# Tuning a minibinder against Hydrogenothermaceae octanoyltransferase

A tyrosine on a helix near the C-terminus is the landmark of this site, with lysines beside it and the chain's N-terminal strand running close by. The target is octanoyltransferase from Hydrogenothermaceae, possibly just one domain of it, and the binder is a helical protein of 63 residues. All structures and binding changes here are computed, not measured.

Target sequence: MSFKIIDLGILDYLEGYKEMRNIHSKAVESGENYLILCQHYDVYTVGENEKEENFPVPVVKTDRGGSITFHGIGQPIFYFVFRVNSPKIFYRKVVKSFDEVFKSLSDKIYHDFKNPGFYIEKRKLASLGFRYSKGYSLHGVAVNHSVNLEKFNLIKPCNLDGYTATSLIAEGINIDIDNLKNEVIKKLYKNFS

Starting binder: MITEEQFKFLLKLAHDMKGNGLSDSSVREVLKDKAMKKFGFSEKEADEIVEKLQKQYDIDMSR

Computed backbone of the complex, before any changes:
Amino acid sequence: MSFKIIDLGILDYLEGYKEMRNIHSKAVESGENYLILCQHYDVYTVGENEKEENFPVPVVKTDRGGSITFHGIGQPIFYFVFRVNSPKIFYRKVVKSFDEVFKSLSDKIYHDFKNPGFYIEKRKLASLGFRYSKGYSLHGVAVNHSVNLEKFNLIKPCNLDGYTATSLIAEGINIDIDNLKNEVIKKLYKNFS
Amino acid sequence: MITEEQFKFLLKLAHDMKGNGLSDSSVREVLKDKAMKKFGFSEKEADEIVEKLQKQYDIDMSR
């Protein structure tokens, strides 16, 4: 499978969302696949099916799956604009690719199918959230590399009691962000080809 | 013995990865993995195939 990589750097969430949507429209027309890499300035976002209206922080409503999350510098984001024939197969390949990277870093990191994400114990290390539209995926995976945990933990990850956010750096896993991105890209080529 | 079809598949993958700016070592790692796991080549055979792919890529990029 071929895909084009677009690195948007660090940008405002709404600007990144608009660009992801623009790329999705192009992908639908061309049949091409895109992996979008970015980070966002601080933002709390909530998925479309979240019914809670009162959060301890200002939130931006989005059209992705899942509930409330946080994005900030130190959290590399992987947006997938891929042709998807089976959402289940696509999701499993994404999970497998990130799981293989994470397992190479620590055997304590696991994926939870019921509360989508990667965890050490009850500490959330990565978030997954997708939407499927016109045969293509939208949104993706956010990995907590060195993100500000004080700001993140103003919210409960997935609204789960006893759960908090963590990061690779906070867990003592000192991989460089560019190396993390490269390892993910290699696994995506291995698992999606 | 790698078939023409298998070689073209791996060469296309090499062009795609290099076009995305993957390092030479990353491209070689992925090509070797695909040759072994997708097409069933031994490690020695896969190393030889990767060298042939690199030479052909260099030819493709020349004028």
């Amino acid at each position: 499978m071929s895909f084009k990589i677009i690195d948007l750097g660090i940008l405002d969430y709404l600007e990144g969302y608009k660009e992801m949507r623009n790329i999705h429209s192009k992908a639908v027309e061309s049949g091409e696949n895109y992996l979008i890499l970015c980070q966002h300035y601080d933002v709390y976002t909530v998925g479309e099916n979240e019914k809670e209206e009162n959060f301890p922080v200002p939130v931006v409503k989005t059209d992705r799956g899942g509930s409330i999350t946080f994005h900030g510098i130190g959290q590399p984001i992987f947006y997938f604009v891929f042709r998807v024939n089976s959402p289940k197969i696509f999701y499993r390949k994404v999970v497998k690719s990130f799981d293989e990277v994470f397992k190479s870093l620590s055997d304590k990191i696991y994926h939870d199918f019921k509360n989508p994400g990667f965890y050490i114990e009850k500490r959330k290390l990565a978030s997954l959230g997708f939407r499927y539209s016109k045969g293509y995926s939208l949104h993706g995976v956010a990995v907590n590399h060195s993100v500000n945990l004080e700001k993140f933990n103003l919210i409960k990850p997935c609204n789960l009691d006893g759960y908090t956010a963590t990061s690779l750096i906070a867990e003592g896993i000192n991989i460089d962000i560019d190396n993390l991105k490269n390892e993910v890209i290699k696994k995506l080529y291995k698992n999606f080809s | 013995m790698i078939t023409e079809e298998q070689f073209k598949f791996l060469l296309k993958l090499a062009h795609d990865m290099k076009g995305n700016g993957l390092s030479d070592s990353s491209v070689r790692e992925v090509l070797k993995d695909k040759a072994m796991k997708k097409f069933g080549f031994s490690e020695k055979e896969a190393d030889e195939i990767v060298e042939k792919l690199q030479k052909q890529y260099d030819i493709d990029m020349s004028r």

Each candidate is built on the working design, meaning the best so far, and only replacements that improve on it carry forward.

## Valine 30 to glutamate

This replacement likely disfavors complex formation strongly. Val30, on binder helix 2, rests against the target's Lys186 and Lys190, while the candidate has no reliable placement. Glutamate looks attractive beside lysines, but this position probably meets their hydrocarbon stems, where burying a charge is costly.

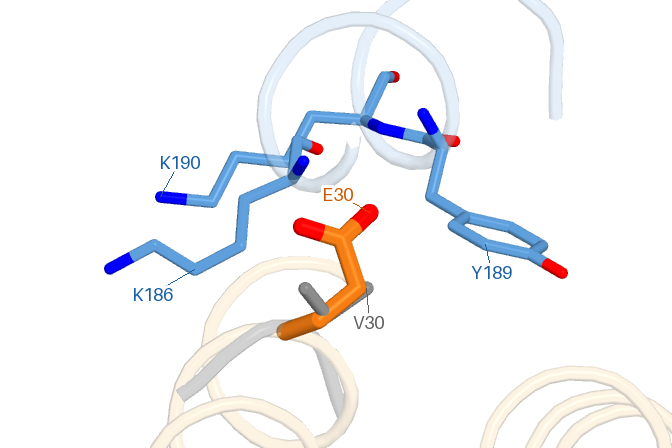
Valine 30 (gray) to glutamate (orange), overlaid on the earlier pose, with target Lys186, Tyr189 and Lys190 in blue. Throughout, dashed lines are the polar contacts of just the one model drawn; a bond that most other predictions lack is treated as absent in the text.

## Methionine 17 to leucine

Leucine here is predicted to weaken binding greatly. Met17, on binder helix 1, lies against the target's Tyr189, and no convincing complex emerges with leucine. A branched side chain may be unable to follow the ring as flexible methionine does.

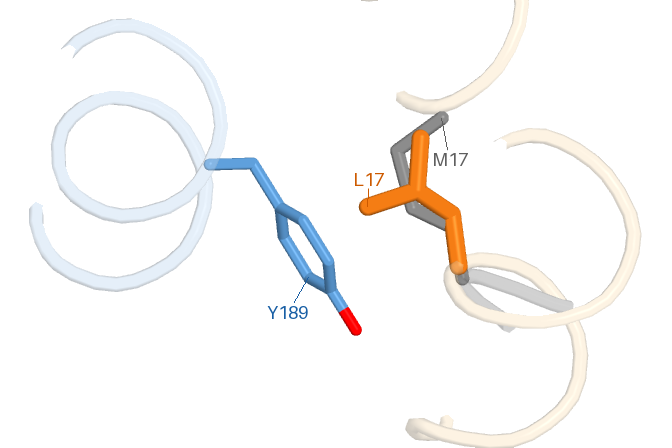
Methionine 17 to leucine, overlaid on the earlier pose beside target Tyr189.

## Asparagine 20 to valine

Bottom line on valine: much poorer predicted binding. From binder helix 1, Asn20 hydrogen-bonds to the target's Tyr189 and to the backbone of Phe3 and Ile5, also touching Ile5. Valine's side chain cannot make those bonds, which may explain why the candidate's position becomes uncertain.

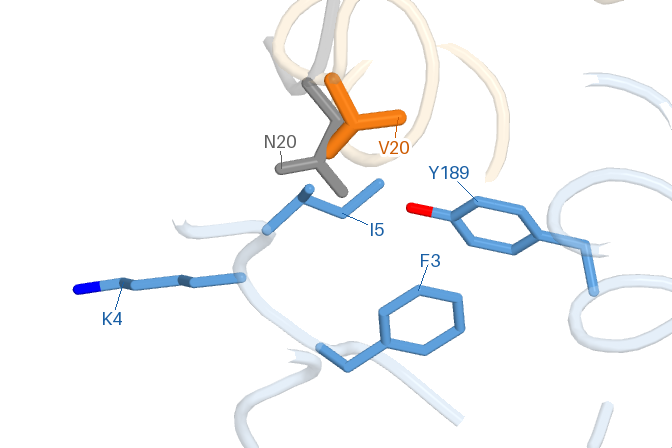
Asparagine 20 to valine, overlaid on the earlier pose near target Phe3, Ile5 and Tyr189.

## Lysine 34 to histidine

If the binder takes on histidine here, its engagement will likely be preserved. Lys34, on helix 2, hydrogen-bonds to the target backbone at Lys190 and Ser193. Histidine bonds to the backbone of Tyr189 instead and leans on Lys190 and Ser193, apparently an even trade. The working design keeps lysine.

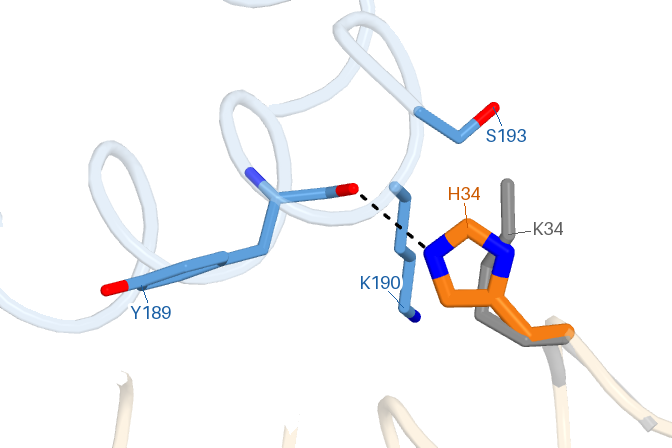
Lysine 34 to histidine, with target Tyr189, Lys190 and Ser193.

## Serine 26 to tryptophan

Tryptophan likely disfavors complex formation heavily. The small Ser26 of binder helix 2 sits against the target's Lys186, whereas this candidate finds no dependable fit. The indole ring may be too bulky so near the target helix.

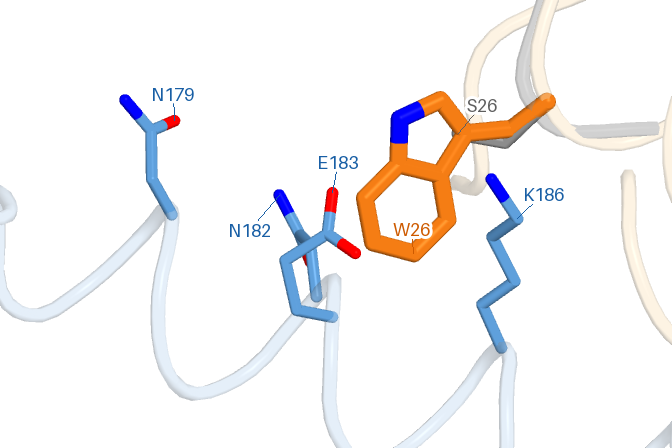
Serine 26 to tryptophan, with target Asn179, Asn182, Glu183 and Lys186.

## Lysine 34 to asparagine

This replacement is expected to weaken binding sharply. Lysine's bonds to the target's C-terminal backbone give way to a poorly defined complex. Since histidine is tolerated, a full positive charge seems dispensable, and asparagine may instead lack reach or packing surface.

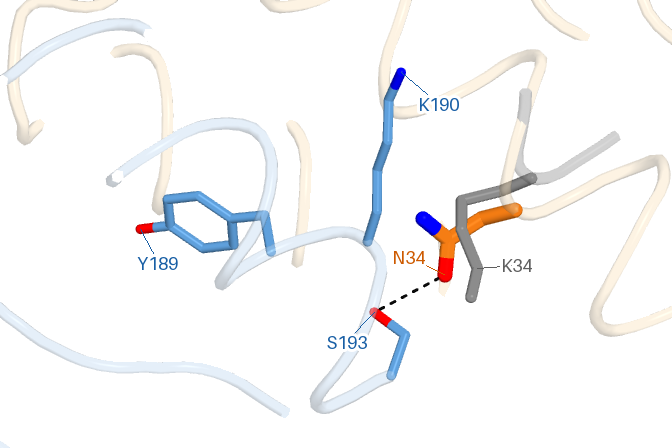
Lysine 34 to asparagine, with target Tyr189, Lys190 and Ser193.

## Alanine 14 to leucine

The bottom line for leucine is far poorer modelled binding. Ala14, on binder helix 1, has no lasting contact with the target, yet the candidate cannot be placed reliably. The contacts do not explain this loss.

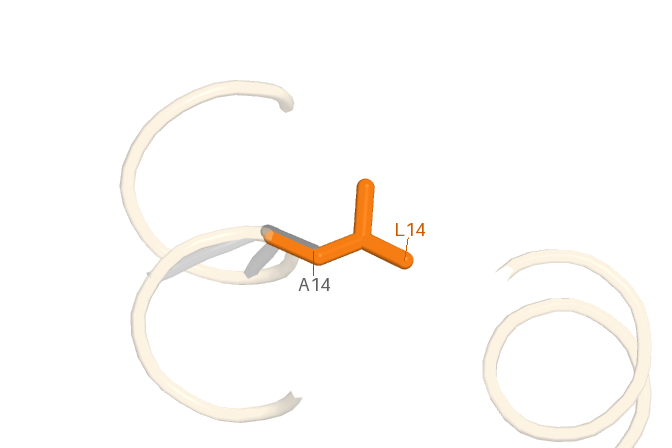
Alanine 14 to leucine, overlaid on the earlier pose, with no target residue close enough to draw.

## Lysine 12 to glutamine and lysine 34 to tyrosine

If the binder takes on this pair, engagement will likely be severely impaired. Lys12 on helix 1 makes no steady target contact, while Lys34 holds the target backbone. That makes tyrosine the likelier suspect, but with no trustworthy pose and neither replacement tested alone, blame stays open.

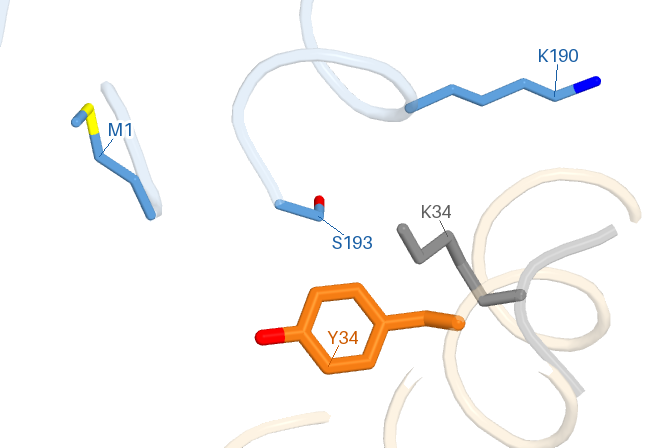
Lysine 34 to tyrosine, with target Met1, Lys190 and Ser193.

## Serine 26 to glutamate

Glutamate likely disfavors complex formation, though less than tryptophan does. An acid could in principle pair with the target's Lys186, which serine touches, but no clear binding mode appears. The side chain may be too long for the gap.

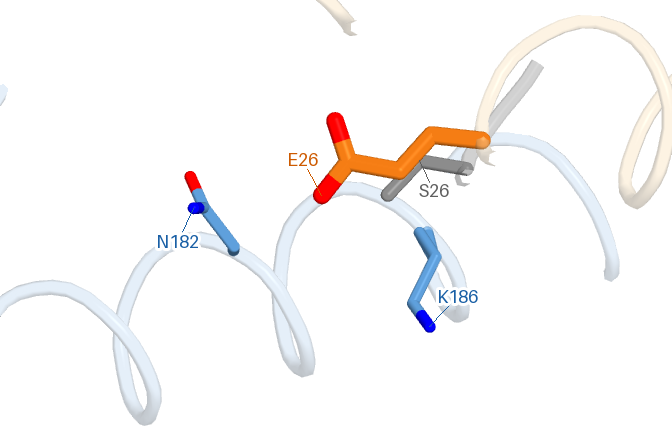
Serine 26 to glutamate, with target Asn182 and Lys186.

## Asparagine 20 to aspartate

Aspartate greatly weakens computed binding. It keeps asparagine's shape, yet the docking becomes unreliable. Probably the target backbone around Phe3 and Ile5 needs the amide's hydrogen-bond donor, which a carboxylate lacks.

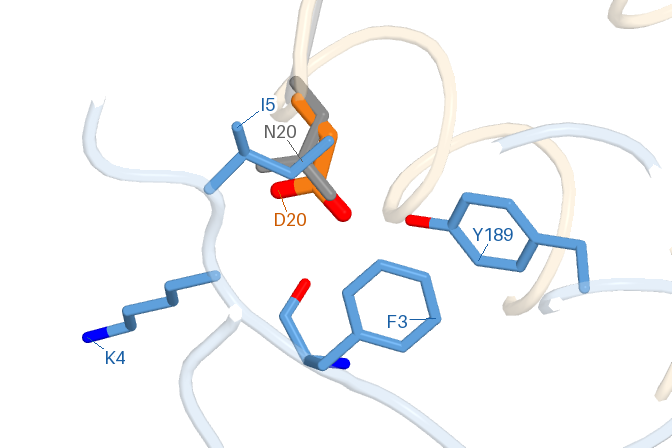
Asparagine 20 to aspartate, overlaid on the earlier pose near target Phe3, Ile5 and Tyr189.

## Asparagine 20 to alanine

Bottom line on alanine: much poorer predicted binding. The amide linking the target's N-terminal stretch to Tyr189 is gone, and so is any settled pose. Alanine is unlikely to clash, so lost hydrogen bonding is the simplest explanation shared with valine and aspartate.

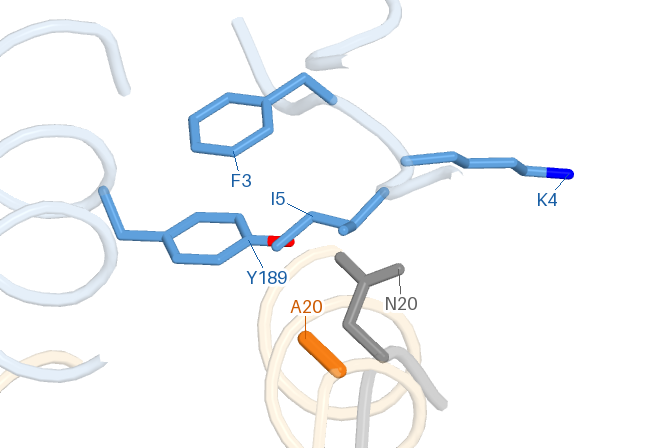
Asparagine 20 to alanine, with target Phe3, Ile5 and Tyr189.

## Aspartate 16 to glutamate

With glutamate here, the binder's engagement will likely be impaired. Asp16, on helix 1, touches the target's Ser2 and Tyr189 and hydrogen-bonds to that tyrosine. The candidate keeps the charge but docks uncertainly, suggesting that the extra methylene misplaces the carboxylate.

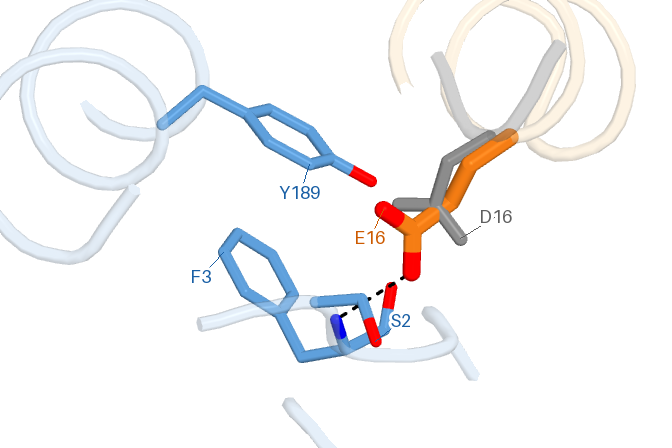
Aspartate 16 to glutamate, with target Ser2, Phe3 and Tyr189.

## Serine 25 to aspartate

This replacement likely favors complex formation. Neither residue touches the target consistently, so contacts offer no explanation. Aspartate might stabilize the start of binder helix 2 or attract the target's lysines from a distance. Asp25 joins the working design.

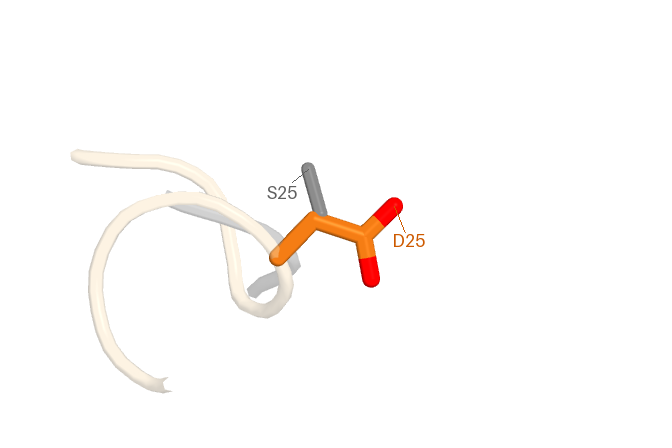
Serine 25 to aspartate, with no target residue close enough to draw.

## Serine 26 to aspartate

Aspartate is predicted to strengthen binding. It keeps serine's contact with the target's Lys186 and adds a salt bridge to it. A short acid seems to fit where glutamate and tryptophan do not, although those candidates lack Asp25, so the comparison is imperfect. Asp26 carries forward.

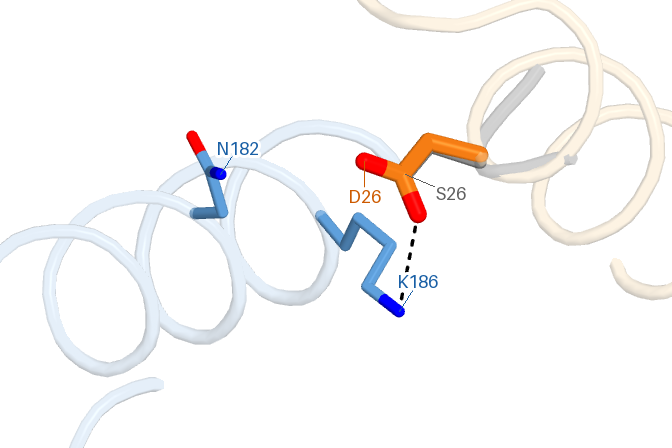
Serine 26 to aspartate, with target Asn182 and Lys186.

## Aspartate 26 to lysine and aspartate 33 to glutamate

For this pair, the bottom line is far poorer expected binding. The binder shifts pose, with position 26 losing its salt bridge to the target's Lys186 and position 33, also on helix 2, leaving Lys190. Repulsion between lysines is plausible, but the replacements' effects cannot be separated.

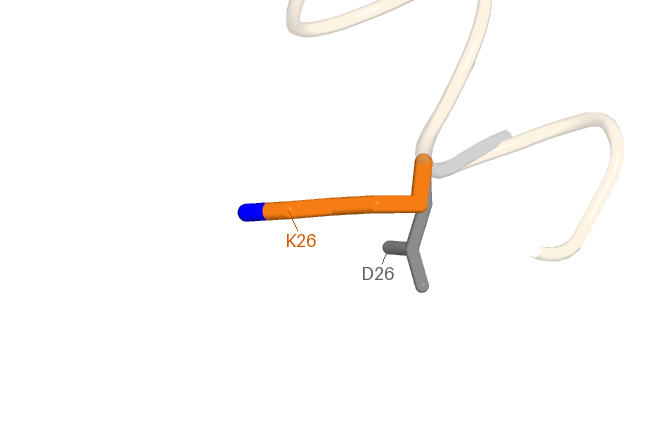
Aspartate 26 to lysine, with the old binder overlaid on the new pose and no target residue close enough to draw.

## Asparagine 20 to proline and lysine 34 to asparagine

If the binder takes on both, engagement will likely suffer badly. Both original side chains bond to the target backbone, and no credible complex remains without them. Proline may also distort helix 1, though asparagine at 34 is already damaging alone in the starting design.

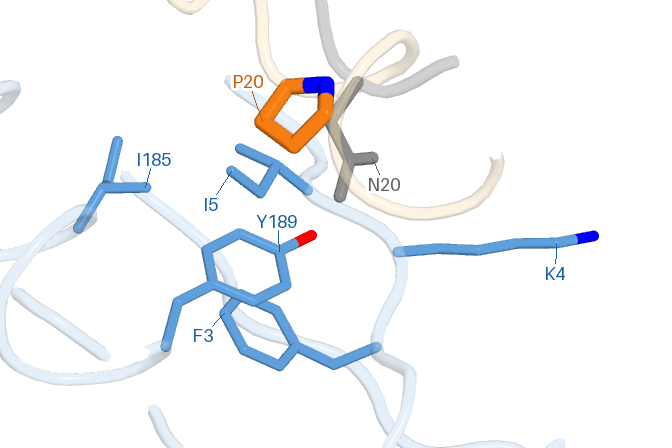
Asparagine 20 to proline, overlaid on the earlier pose near target Phe3, Ile5, Ile185 and Tyr189.

## Alanine 14 to leucine, alongside Asp25 and Asp26

In this setting, leucine likely leaves complex formation about unaffected. Neither residue makes steady target contact, and alanine stays. The contrast with the earlier large loss suggests that the added aspartates make the design more tolerant.

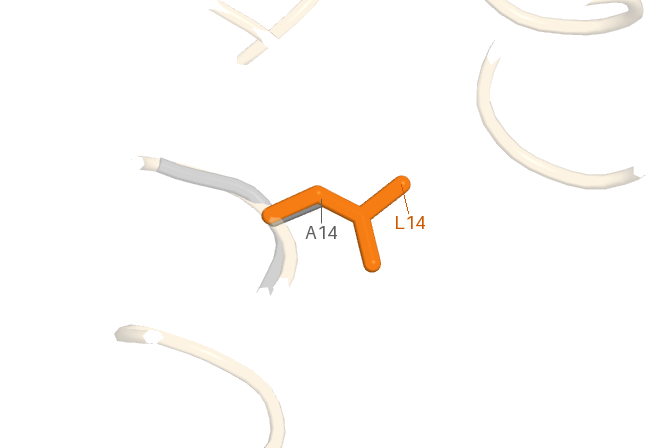
Alanine 14 to leucine, with no target residue within drawing range.

## Leucine 13 to threonine and methionine 61 to lysine

Together these replacements strengthen predicted binding, and both are kept. On binder helix 1, Leu13 rests on the target's Tyr189, which threonine only grazes. Position 61, on helix 3, has no steady target contact either way.

Elsewhere, binder Lys34 gains a hydrogen bond to the backbone of Tyr189 and lets go of Ser193, while binder Leu22 loses contact with Tyr189. The interface seems to resettle, but these shifts do not clearly explain the gain, and neither replacement can be credited alone.

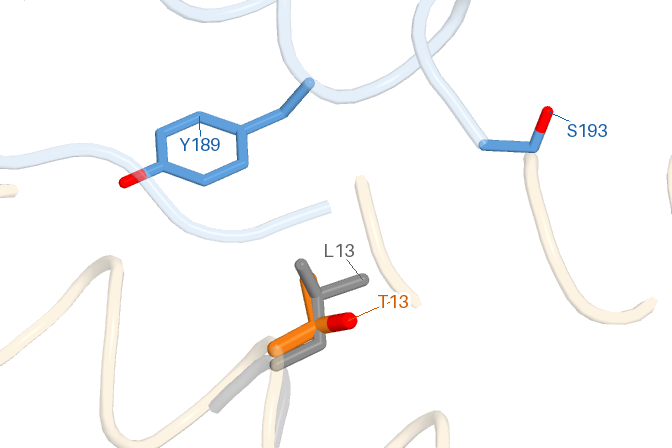
Leucine 13 to threonine, with target Tyr189 and Ser193.

## The resulting design

The best design overall carries Thr13, Asp25, Asp26 and Lys61. It is predicted to bind far better than the start, with a confidently modelled interface.

Final binder: MITEEQFKFLLKTAHDMKGNGLSDDDVREVLKDKAMKKFGFSEKEADEIVEKLQKQYDIDKSR

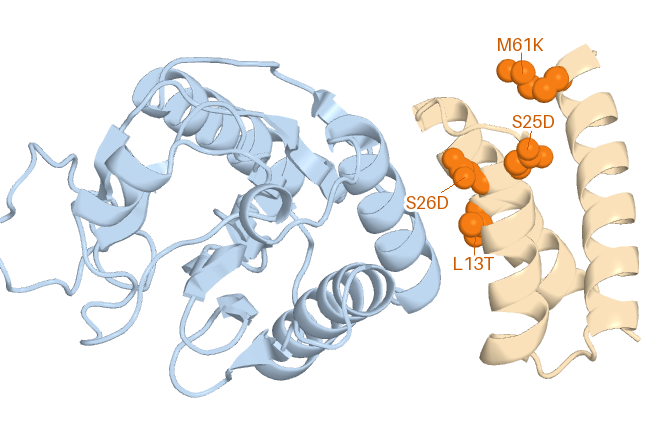
The whole final complex, with the target pale blue, the binder pale orange and side chains that differ from the start as orange spheres.

## What this target wants

Around the target's Tyr189, the predictions favor a short acid at binder position 16, flexible methionine at 17 and asparagine at 20, whose amide also bonds to the backbone of Phe3 and Ile5. Binder Phe9 and Leu22 add packing against target Ser193 and Ile185, respectively.

Facing the target's Lys186 and Lys190, they favor nonpolar Val30 surrounded by the acids Asp26, Glu29 and Asp33, with Asp26 also hydrogen-bonding to target Asn182. Binder position 34 suits lysine or histidine, both able to reach the target backbone, and Asp25 helps without steady contact.

The predictions argue against glutamate at 30, long or bulky side chains at 26, asparagine at 34 and losing the amide at 20. Even conservative replacements at 16 and 17 reduce predicted binding, so match length and shape as carefully as charge.